# Mutating a minibinder against serine O-acetyltransferase

The target is serine O-acetyltransferase from Bacteroidota, possibly a single domain of it: MDITSVLYVSMTKKESHIYKGNFKGLLFISCYRVAHNVSSSKIKRILFCPIWILYRLVFNWILGIDVSEHTQIGKNCVVWHGVGLIIHPQAIIGDNCILRHNTTIGNTTSGGGAPIIYDGVDIGANCVVIGEIVIGKNVTIGAGSVVTKNIPDNAIVIGNPARILKYKE

The starting design is a 75-residue minibinder: GPTLEDLKKAIASFLQYMKDEGWSEETIEEMAERYRKKYGFEPEIPKEIAPGIQASFSYVNKLAKELEEQEKKKQ

Modelled complex:
């Protein structure tokens, strides 16, 4: 059974149970999507400022899930645990991605750009994904990895610095 | 300062880099579509990277940022 089949079976099996035992992740993503929506225009952002302010207080400050309401996160993404997850506002995260705790997606400088992470990327815990880089579709990033370079589609990477272990399929 | 043509060449070089590095055609097309929507032109994928042009995502973004700043100063 290859990695793609395992991921597909796991996602399908977990769709009814995807948030079972992961209430914190469900709460986070739901609140993020509300805060993101009200921040889509200047008028809405002003009128609903308590919403995104409360979002920042609860998740960024109290729960340690430092994800900007401006960050673009695609559909059906799952966040496990979330504490110590830091995502740059300019990062773009595709559909069906899995993100885990203690992971940084951003850049080393405040003025630098941020990663584009394509659909189906599975990022392990304790990862660092930094730079103006592109992470291809269906990439798996092993826990504890430091990714600073572009990664082609379907790669499995691990290590510090991360290197391609193999390609799926 | 950079020109629109410089940006087009940098984008073409980056897309060719993706092809050379084994990215799927689907992902390359999605990146091309992203550039088309963002900058309003159809990217070309050259058969070889032009000399002196840096084929990187960060370089494309740098040129685009500089072009945007030039347009703001003209206003």
């Amino acid at each position: 059974m290859d990695i793609t089949s395992v991921l597909y079976v796991s996602m399908t099996k977990k769709e009814s149970h995807i948030y079972k035992g992961n209430f914190k992740g469900l709460l986070f993503i739901s609140c993020y999507r509300v805060a993101h929506n009200v921040s889509s225009s200047k008028i809405k952002r002003i009128l609903f400022c308590p919403i995104w302010i409360l979002y920042r207080l609860v998740f960024n400050w109290i729960l340690g899930i430092d994800v900007s309401e401006h960050t673009q996160i695609g559909k059906n993404c799952v966040v496990w645990h979330g504490v110590g997850l830091i995502i740059h506002p300019q990062a773009i995260i595709g559909d069906n991605c899995i993100l885990r705790h203690n992971t940084t997606i951003g850049n080393t400088t405040s003025g630098g750009g941020a990663p584009i992470i394509y659909d189906g990327v599975d990022i392990g815990a304790n990862c660092v994904v930094i730079g103006e880089i592109v992470i291809g579709k269906n990439v798996t990033i092993g826990a504890g990895s430091v990714v600073t370079k572009n990664i082609p589609d379907n790669a499995i990477v691990i290590g510090n610095p991360a290197r391609i272990l193999k390609y799926k399929e | 300062g950079p020109t629109l043509e410089d940006l087009k060449k940098a984008i073409a070089s980056f897309l060719q880099y993706m092809k050379d590095e084994g990215w799927s055609e689907e992902t390359i097309e999605e990146m091309a579509e992203r550039y088309r929507k963002k900058y309003g032109f159809e990217p070309e994928i050259p058969k070889e990277i032009a000399p002196g042009i840096q084929a990187s995502f960060s370089y494309v973004n740098k040129l685009a940022k500089e072009l945007e700043e030039q347009e703001k100063k003209k206003q």

The site lies in the target's loops and comprises Ile92, Gly113, Ala114, Ile116, Tyr118, Asp119, the stretch from Glu132 to Lys137, and the stretch from Asn150 to Asp153. The binder faces it with three helices and the loop between the first two. Every residue named here with a number above 75 belongs to the target, and all others belong to the binder.

The structures and binding outcomes described here are computed predictions, not measurements. Each design is built on, and compared with, the best one so far, called the reference.

## Glu21Trp

Binder Glu21, in helix 1, only grazes the target's Pro152. What happens when it becomes a large aromatic residue?

Predicted affinity is lower, and the starting design remains the reference. The variant cannot be placed on the target with confidence, so the cause is unclear.

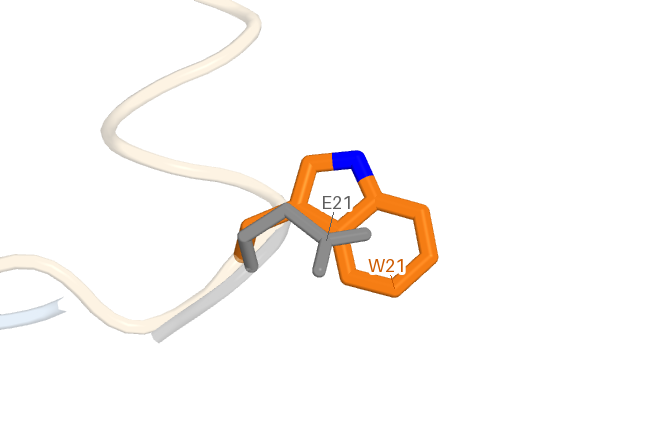
Glu21Trp is shown with the old side chain gray and the new one orange; target residues, blue in these close-ups, are too distant to be drawn here. Here and below, any dashes link polar atoms that lie close in one sampled model; a bond that most other predictions lack is treated as absent in the text.

## Tyr17Phe

Tyr17, also in helix 1, sits at the edge of contact with the target's Asn150. How does the design fare without its hydroxyl group?

The modelled interaction gets weaker, and the mutation is dropped. No reliable pose emerges. The hydroxyl may favor the polar surroundings of Asn150, but so faint a contact does little to explain the result.

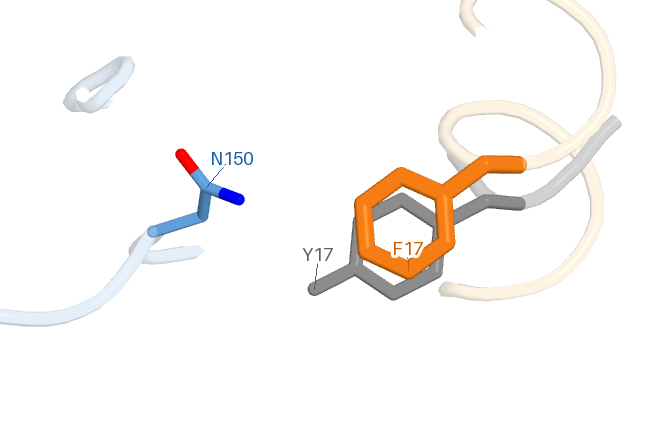
Tyr17Phe is shown near the target's Asn150.

## Thr27Leu

In helix 2, Thr27 rests against the target's Tyr118 and Asp153 and hydrogen-bonds to the latter. What does leucine do here?

The mutation is predicted to be deleterious and is not kept. The binding mode becomes uncertain. Leucine cannot donate the side-chain hydrogen bond, and it probably puts unwelcome hydrophobic bulk beside a carboxylate.

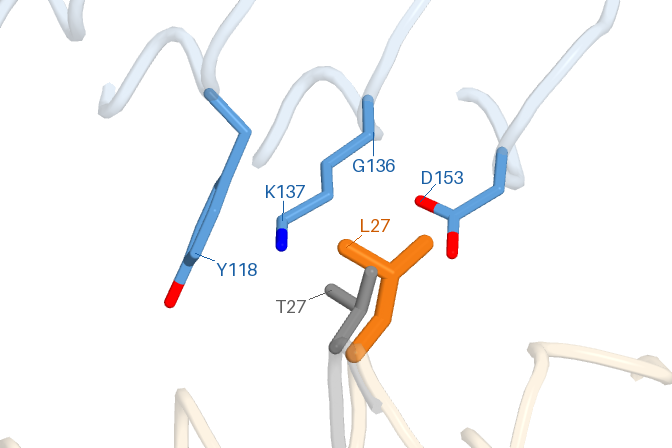
Thr27Leu is overlaid on the earlier pose, with the target's Tyr118, Gly136, Lys137 and Asp153.

## Trp23Phe

Trp23, in the loop after helix 1, lies across the target's Val134, Ile135, Gly136, Asn150, Ile151 and Pro152. What is the effect of a smaller ring?

This design is expected to be a stronger binder and becomes the reference. Phe23 keeps these contacts except Ile135. Elsewhere, binder Tyr17 gains a hydrogen bond to Asn150, and Ser24 packs against Asp153. The smaller ring may fit the largely nonpolar patch more snugly, letting its neighbors settle closer.

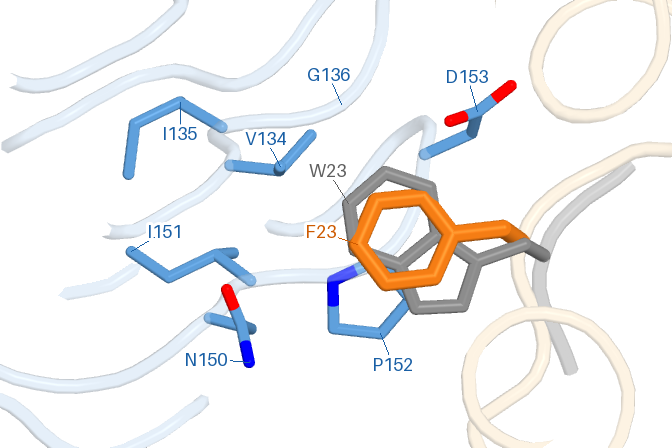
Trp23Phe is shown with the target's Val134 to Gly136 and Asn150 to Asp153.

## Met31Asp

In this reference, Met31 of helix 2 packs against the target's Ile116 and Tyr118. How does a short, acidic side chain compare?

Predicted affinity is much lower, so methionine stays. The prediction settles on no trustworthy arrangement. Aspartate probably lacks the reach of methionine, and burying its charge near nonpolar groups would be costly.

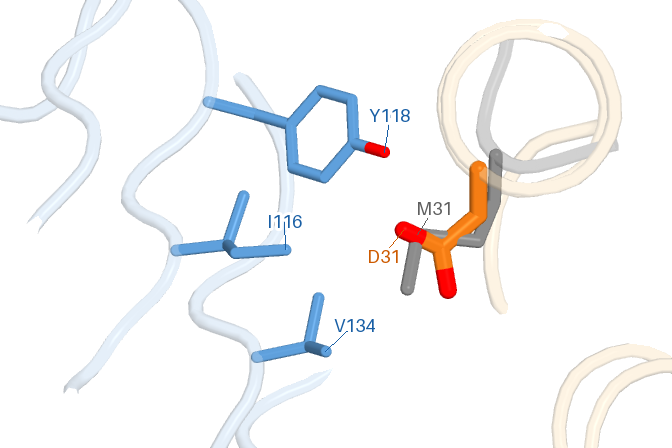
Met31Asp is overlaid on the earlier pose, with the target's Ile116, Tyr118 and Val134.

## Phe57Met

Phe57, in helix 3, contacts the target's Ile116, Glu132, Ile133 and Val134. What follows from exchanging its ring for a flexible chain?

The modelled interaction gets much stronger, making this the new reference. Met57 retains Ile116, Glu132 and Ile133 but leaves Val134. Binder Glu30 gains packing against Tyr118, while Ser24 loses its packing against Asp153. Methionine plausibly molds to this surface better than a rigid ring while remaining hydrophobic.

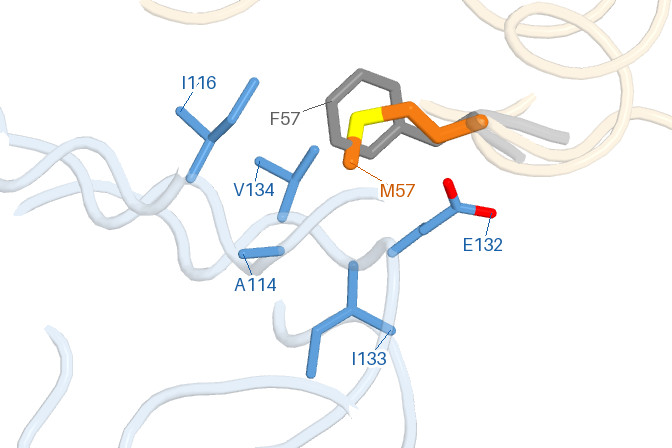
Phe57Met is shown with the target's Ala114, Ile116, Glu132, Ile133 and Val134.

## Met31Arg

Met31 now touches the target's Ile116, Tyr118 and Val134 and makes a backbone hydrogen bond with Tyr118. How does a long, basic residue do in its place?

The design is far inferior by the score and is set aside. Its position on the target is unresolved. The bulky, charged end of arginine is probably hard to accommodate among these side chains.

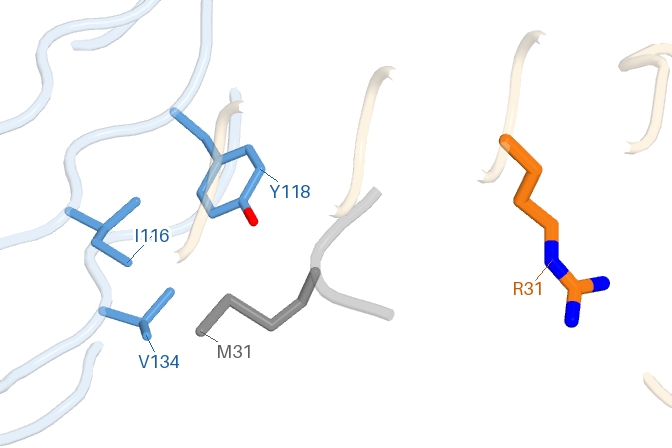
Met31Arg is overlaid on the earlier pose, with the target's Ile116, Tyr118 and Val134.

## Gly22Ala

Gly22, in the loop just before Phe23, brushes the target's Pro152 and Asp153. What does an added methyl group do?

It is predicted to be strongly deleterious, and glycine is retained. No dependable complex is obtained. Glycine allows backbone angles that alanine disfavors, and the loop may need them to present Phe23 and Ser24.

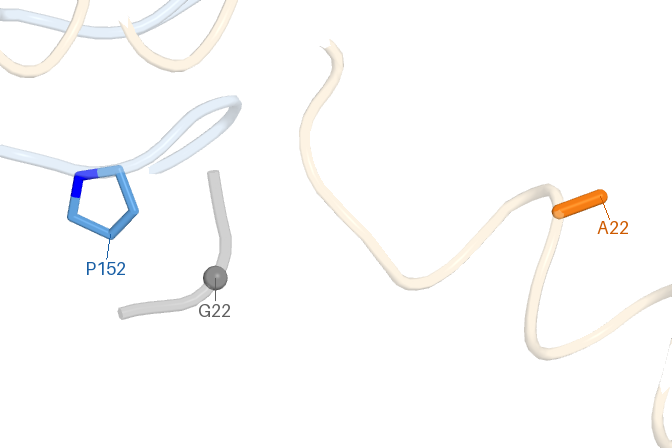
Gly22Ala is overlaid on the earlier pose, beside the target's Pro152.

## Met31Ile

Met31 still lies against the target's Ile116, Tyr118 and Val134. What if it becomes another hydrophobic residue, this time a branched one?

The variant is expected to be a much weaker binder, so the reference stands. Ile31 touches Tyr118 and Val134 but loses Ile116 and the backbone hydrogen bond. In helix 1, Phe14 loses Val134, and Tyr17 loses its packing and hydrogen bond with Asn150. Branching close to the backbone may shift the binder's seating, which suggests that hydrophobicity alone is not enough here.

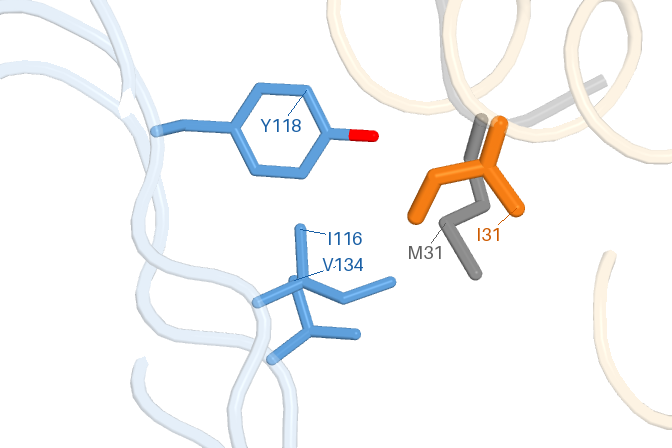
Met31Ile is shown with the target's Ile116, Tyr118 and Val134.

## Tyr17Leu + Met31Gln

Tyr17 packs against and hydrogen-bonds to the target's Asn150, while Met31 has its contacts with Ile116, Tyr118 and Val134. How does the design respond when both change?

Predicted affinity is higher, and both mutations are carried forward. Leu17 hardly reaches Asn150, but binder Glu21 now hydrogen-bonds to it. Gln31 gives up methionine's packing, keeps the backbone hydrogen bond with Tyr118 and adds a further hydrogen bond to that residue.

Like methionine, glutamine is uncharged and unbranched near the backbone, which may explain why it fits where aspartate, arginine and isoleucine do not. Neither mutation is tested alone, however, so neither can take the credit.

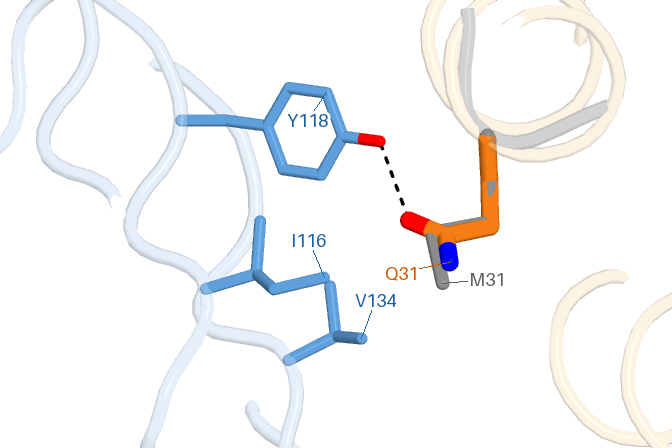
The Met31Gln mutation of this pair is shown with the target's Ile116, Tyr118 and Val134.

## Pro46Ala

Pro46 lies in the loop between helices 2 and 3 and has no lasting contact with the target. What does alanine do there?

The modelled interaction gets much weaker, and proline stays. The variant has no convincing bound pose. Contacts do not explain this, though proline may stiffen the loop and help position helix 3.

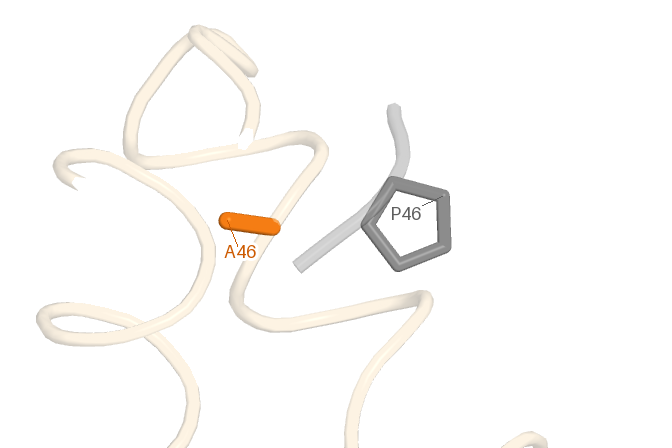
Pro46Ala is overlaid on the earlier pose, with no target residue near enough to draw.

## Met57His

Met57 nestles against the target's Ile116, Glu132 and Ile133. How does a polar ring compare?

This design is inferior by the score and is discarded. His57 keeps Ile116 and Glu132 but loses Ile133. Being more rigid and more polar, histidine probably covers the isoleucines less well.

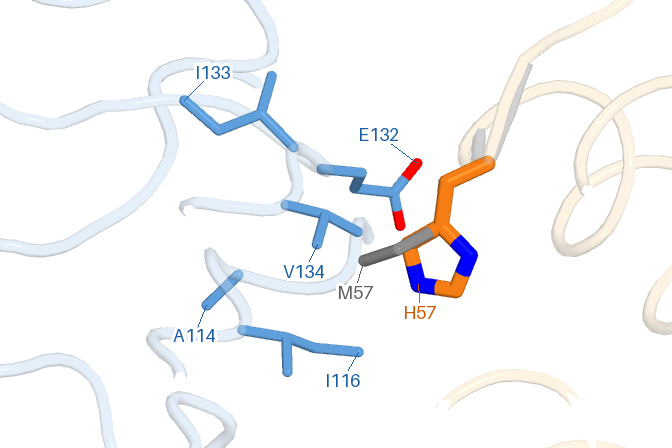
Met57His is shown with the target's Ala114, Ile116, Glu132, Ile133 and Val134.

## Lys47Glu

Lys47, next to Pro46 in the loop, makes no persistent contact with the target. What comes of reversing its charge?

The mutation is predicted to be about neutral, and the reference keeps lysine. Glu47 also stays clear of the target, so charge at this position seems to matter little.

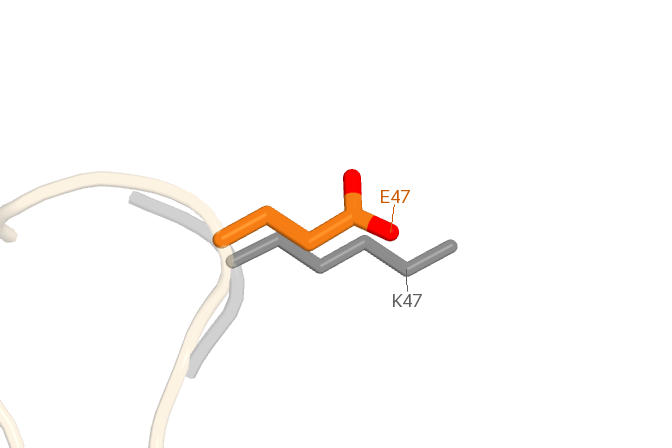
Lys47Glu is shown with no target residue close enough to draw.

## Gln16Arg

Gln16, in helix 1, does not consistently touch the target. What is the result of placing arginine there?

The design is superior by the score and becomes the reference. Arg16 forms no stable target contact either, so the interface does not explain the gain. An effect on helix stability or long-range electrostatics is possible.

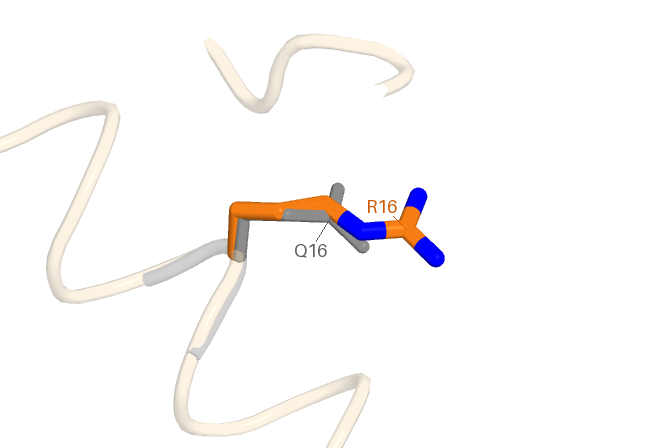
Gln16Arg is shown with no target residue within drawing range.

## Phe23Leu

Phe23 covers the target's Val134, Gly136, Asn150, Ile151 and Pro152. How does an aliphatic side chain perform on this patch?

Predicted affinity is far lower, and phenylalanine remains. The complex cannot be modelled with confidence. Leucine probably lacks the broad, flat face with which both phenylalanine and tryptophan span the two target loops.

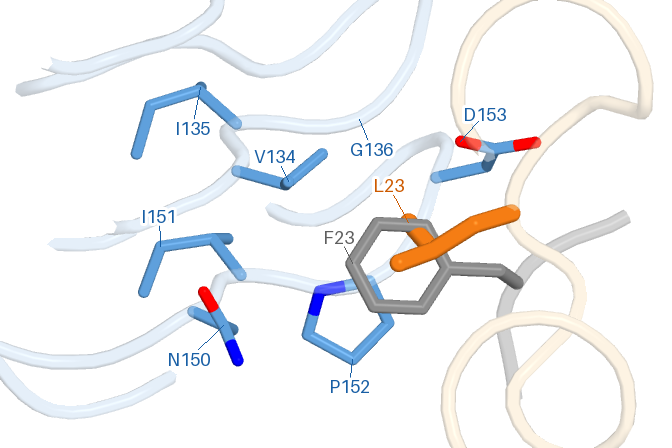
Phe23Leu is shown with the target's Val134 to Gly136 and Asn150 to Asp153.

## Glu26Tyr + Met57Lys

Glu26, in helix 2, packs against the target's Lys137 and forms a salt bridge with it. Met57 contacts Ile116, Glu132 and Ile133. What happens when both are replaced?

The pair is predicted to be strongly deleterious, and neither mutation is kept. No credible pose is found. Tyrosine cannot form the salt bridge, and lysine could bring charge against the isoleucines despite the nearby Glu132. Either or both may be responsible.

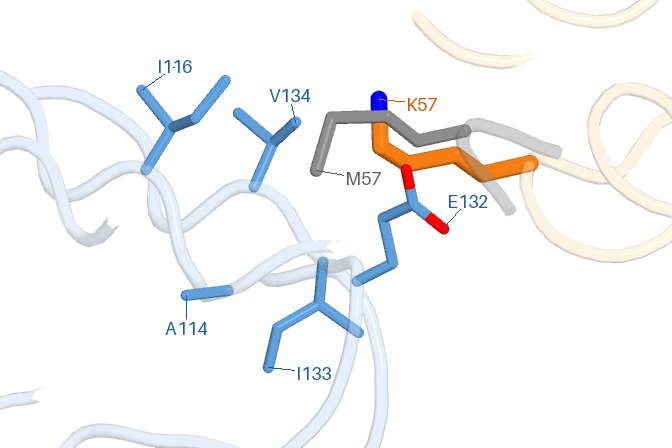
The Met57Lys mutation of this pair is shown with the target's Ala114, Ile116, Glu132, Ile133 and Val134.

## Phe23Asp

Phe23 still bridges the target's Val134 and Gly136 on one side and Asn150, Ile151 and Pro152 on the other. What does a small acid do here?

The variant is expected to be a much weaker binder, leaving the reference unchanged. How it would sit on the target is uncertain. Aspartate would presumably leave the nonpolar patch uncovered and bring negative charge near Asp153.

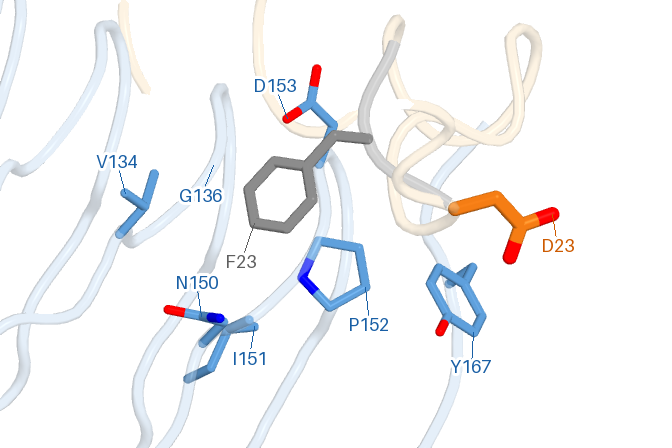
Phe23Asp is overlaid on the earlier pose, with the target's Val134, Gly136, Asn150 to Asp153 and Tyr167.

## The resulting design

The best design overall carries Gln16Arg + Tyr17Leu + Trp23Phe + Met31Gln + Phe57Met. Its predicted affinity is much higher than that of the starting design, and its interface is modelled with confidence.

Its sequence is: GPTLEDLKKAIASFLRLMKDEGFSEETIEEQAERYRKKYGFEPEIPKEIAPGIQASMSYVNKLAKELEEQEKKKQ

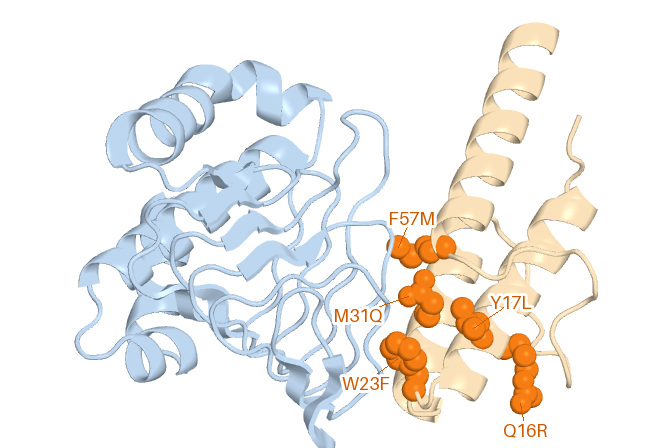
The whole final complex is shown with the target pale blue, the binder pale orange and the side chains that differ from the start as orange spheres.

## What this target wants from a binder

The predictions favor an aromatic ring at binder position 23, preferably phenylalanine, over the target's Val134, Gly136 and Asn150 to Pro152. At position 57 they favor flexible, hydrophobic methionine against Ile116, Glu132 and Ile133. Position 31, facing Tyr118, appears to need a slender, uncharged side chain: methionine, or glutamine as tested together with Leu17.

Polar contacts surround these positions in the final model. Binder Ser24 and Thr27 hydrogen-bond to Asp153, Glu21 to Asn150, Arg34 to Tyr118 and Asn61 to Glu132, while Glu26 and Glu30 form salt bridges with Lys137. Further packing comes from Phe14 on Val134, Arg34 on Ile92 and Ile116, and Ser58 on Glu132. Most of these residues are not mutated, so their individual importance is untested.

The predictions disfavor leucine or aspartate at 23, charge or isoleucine at 31, histidine at 57, leucine at 27, tryptophan at 21 and phenylalanine at 17. They also favor keeping Gly22 and Pro46 and placing arginine at 16, although these residues have little or no contact with the target.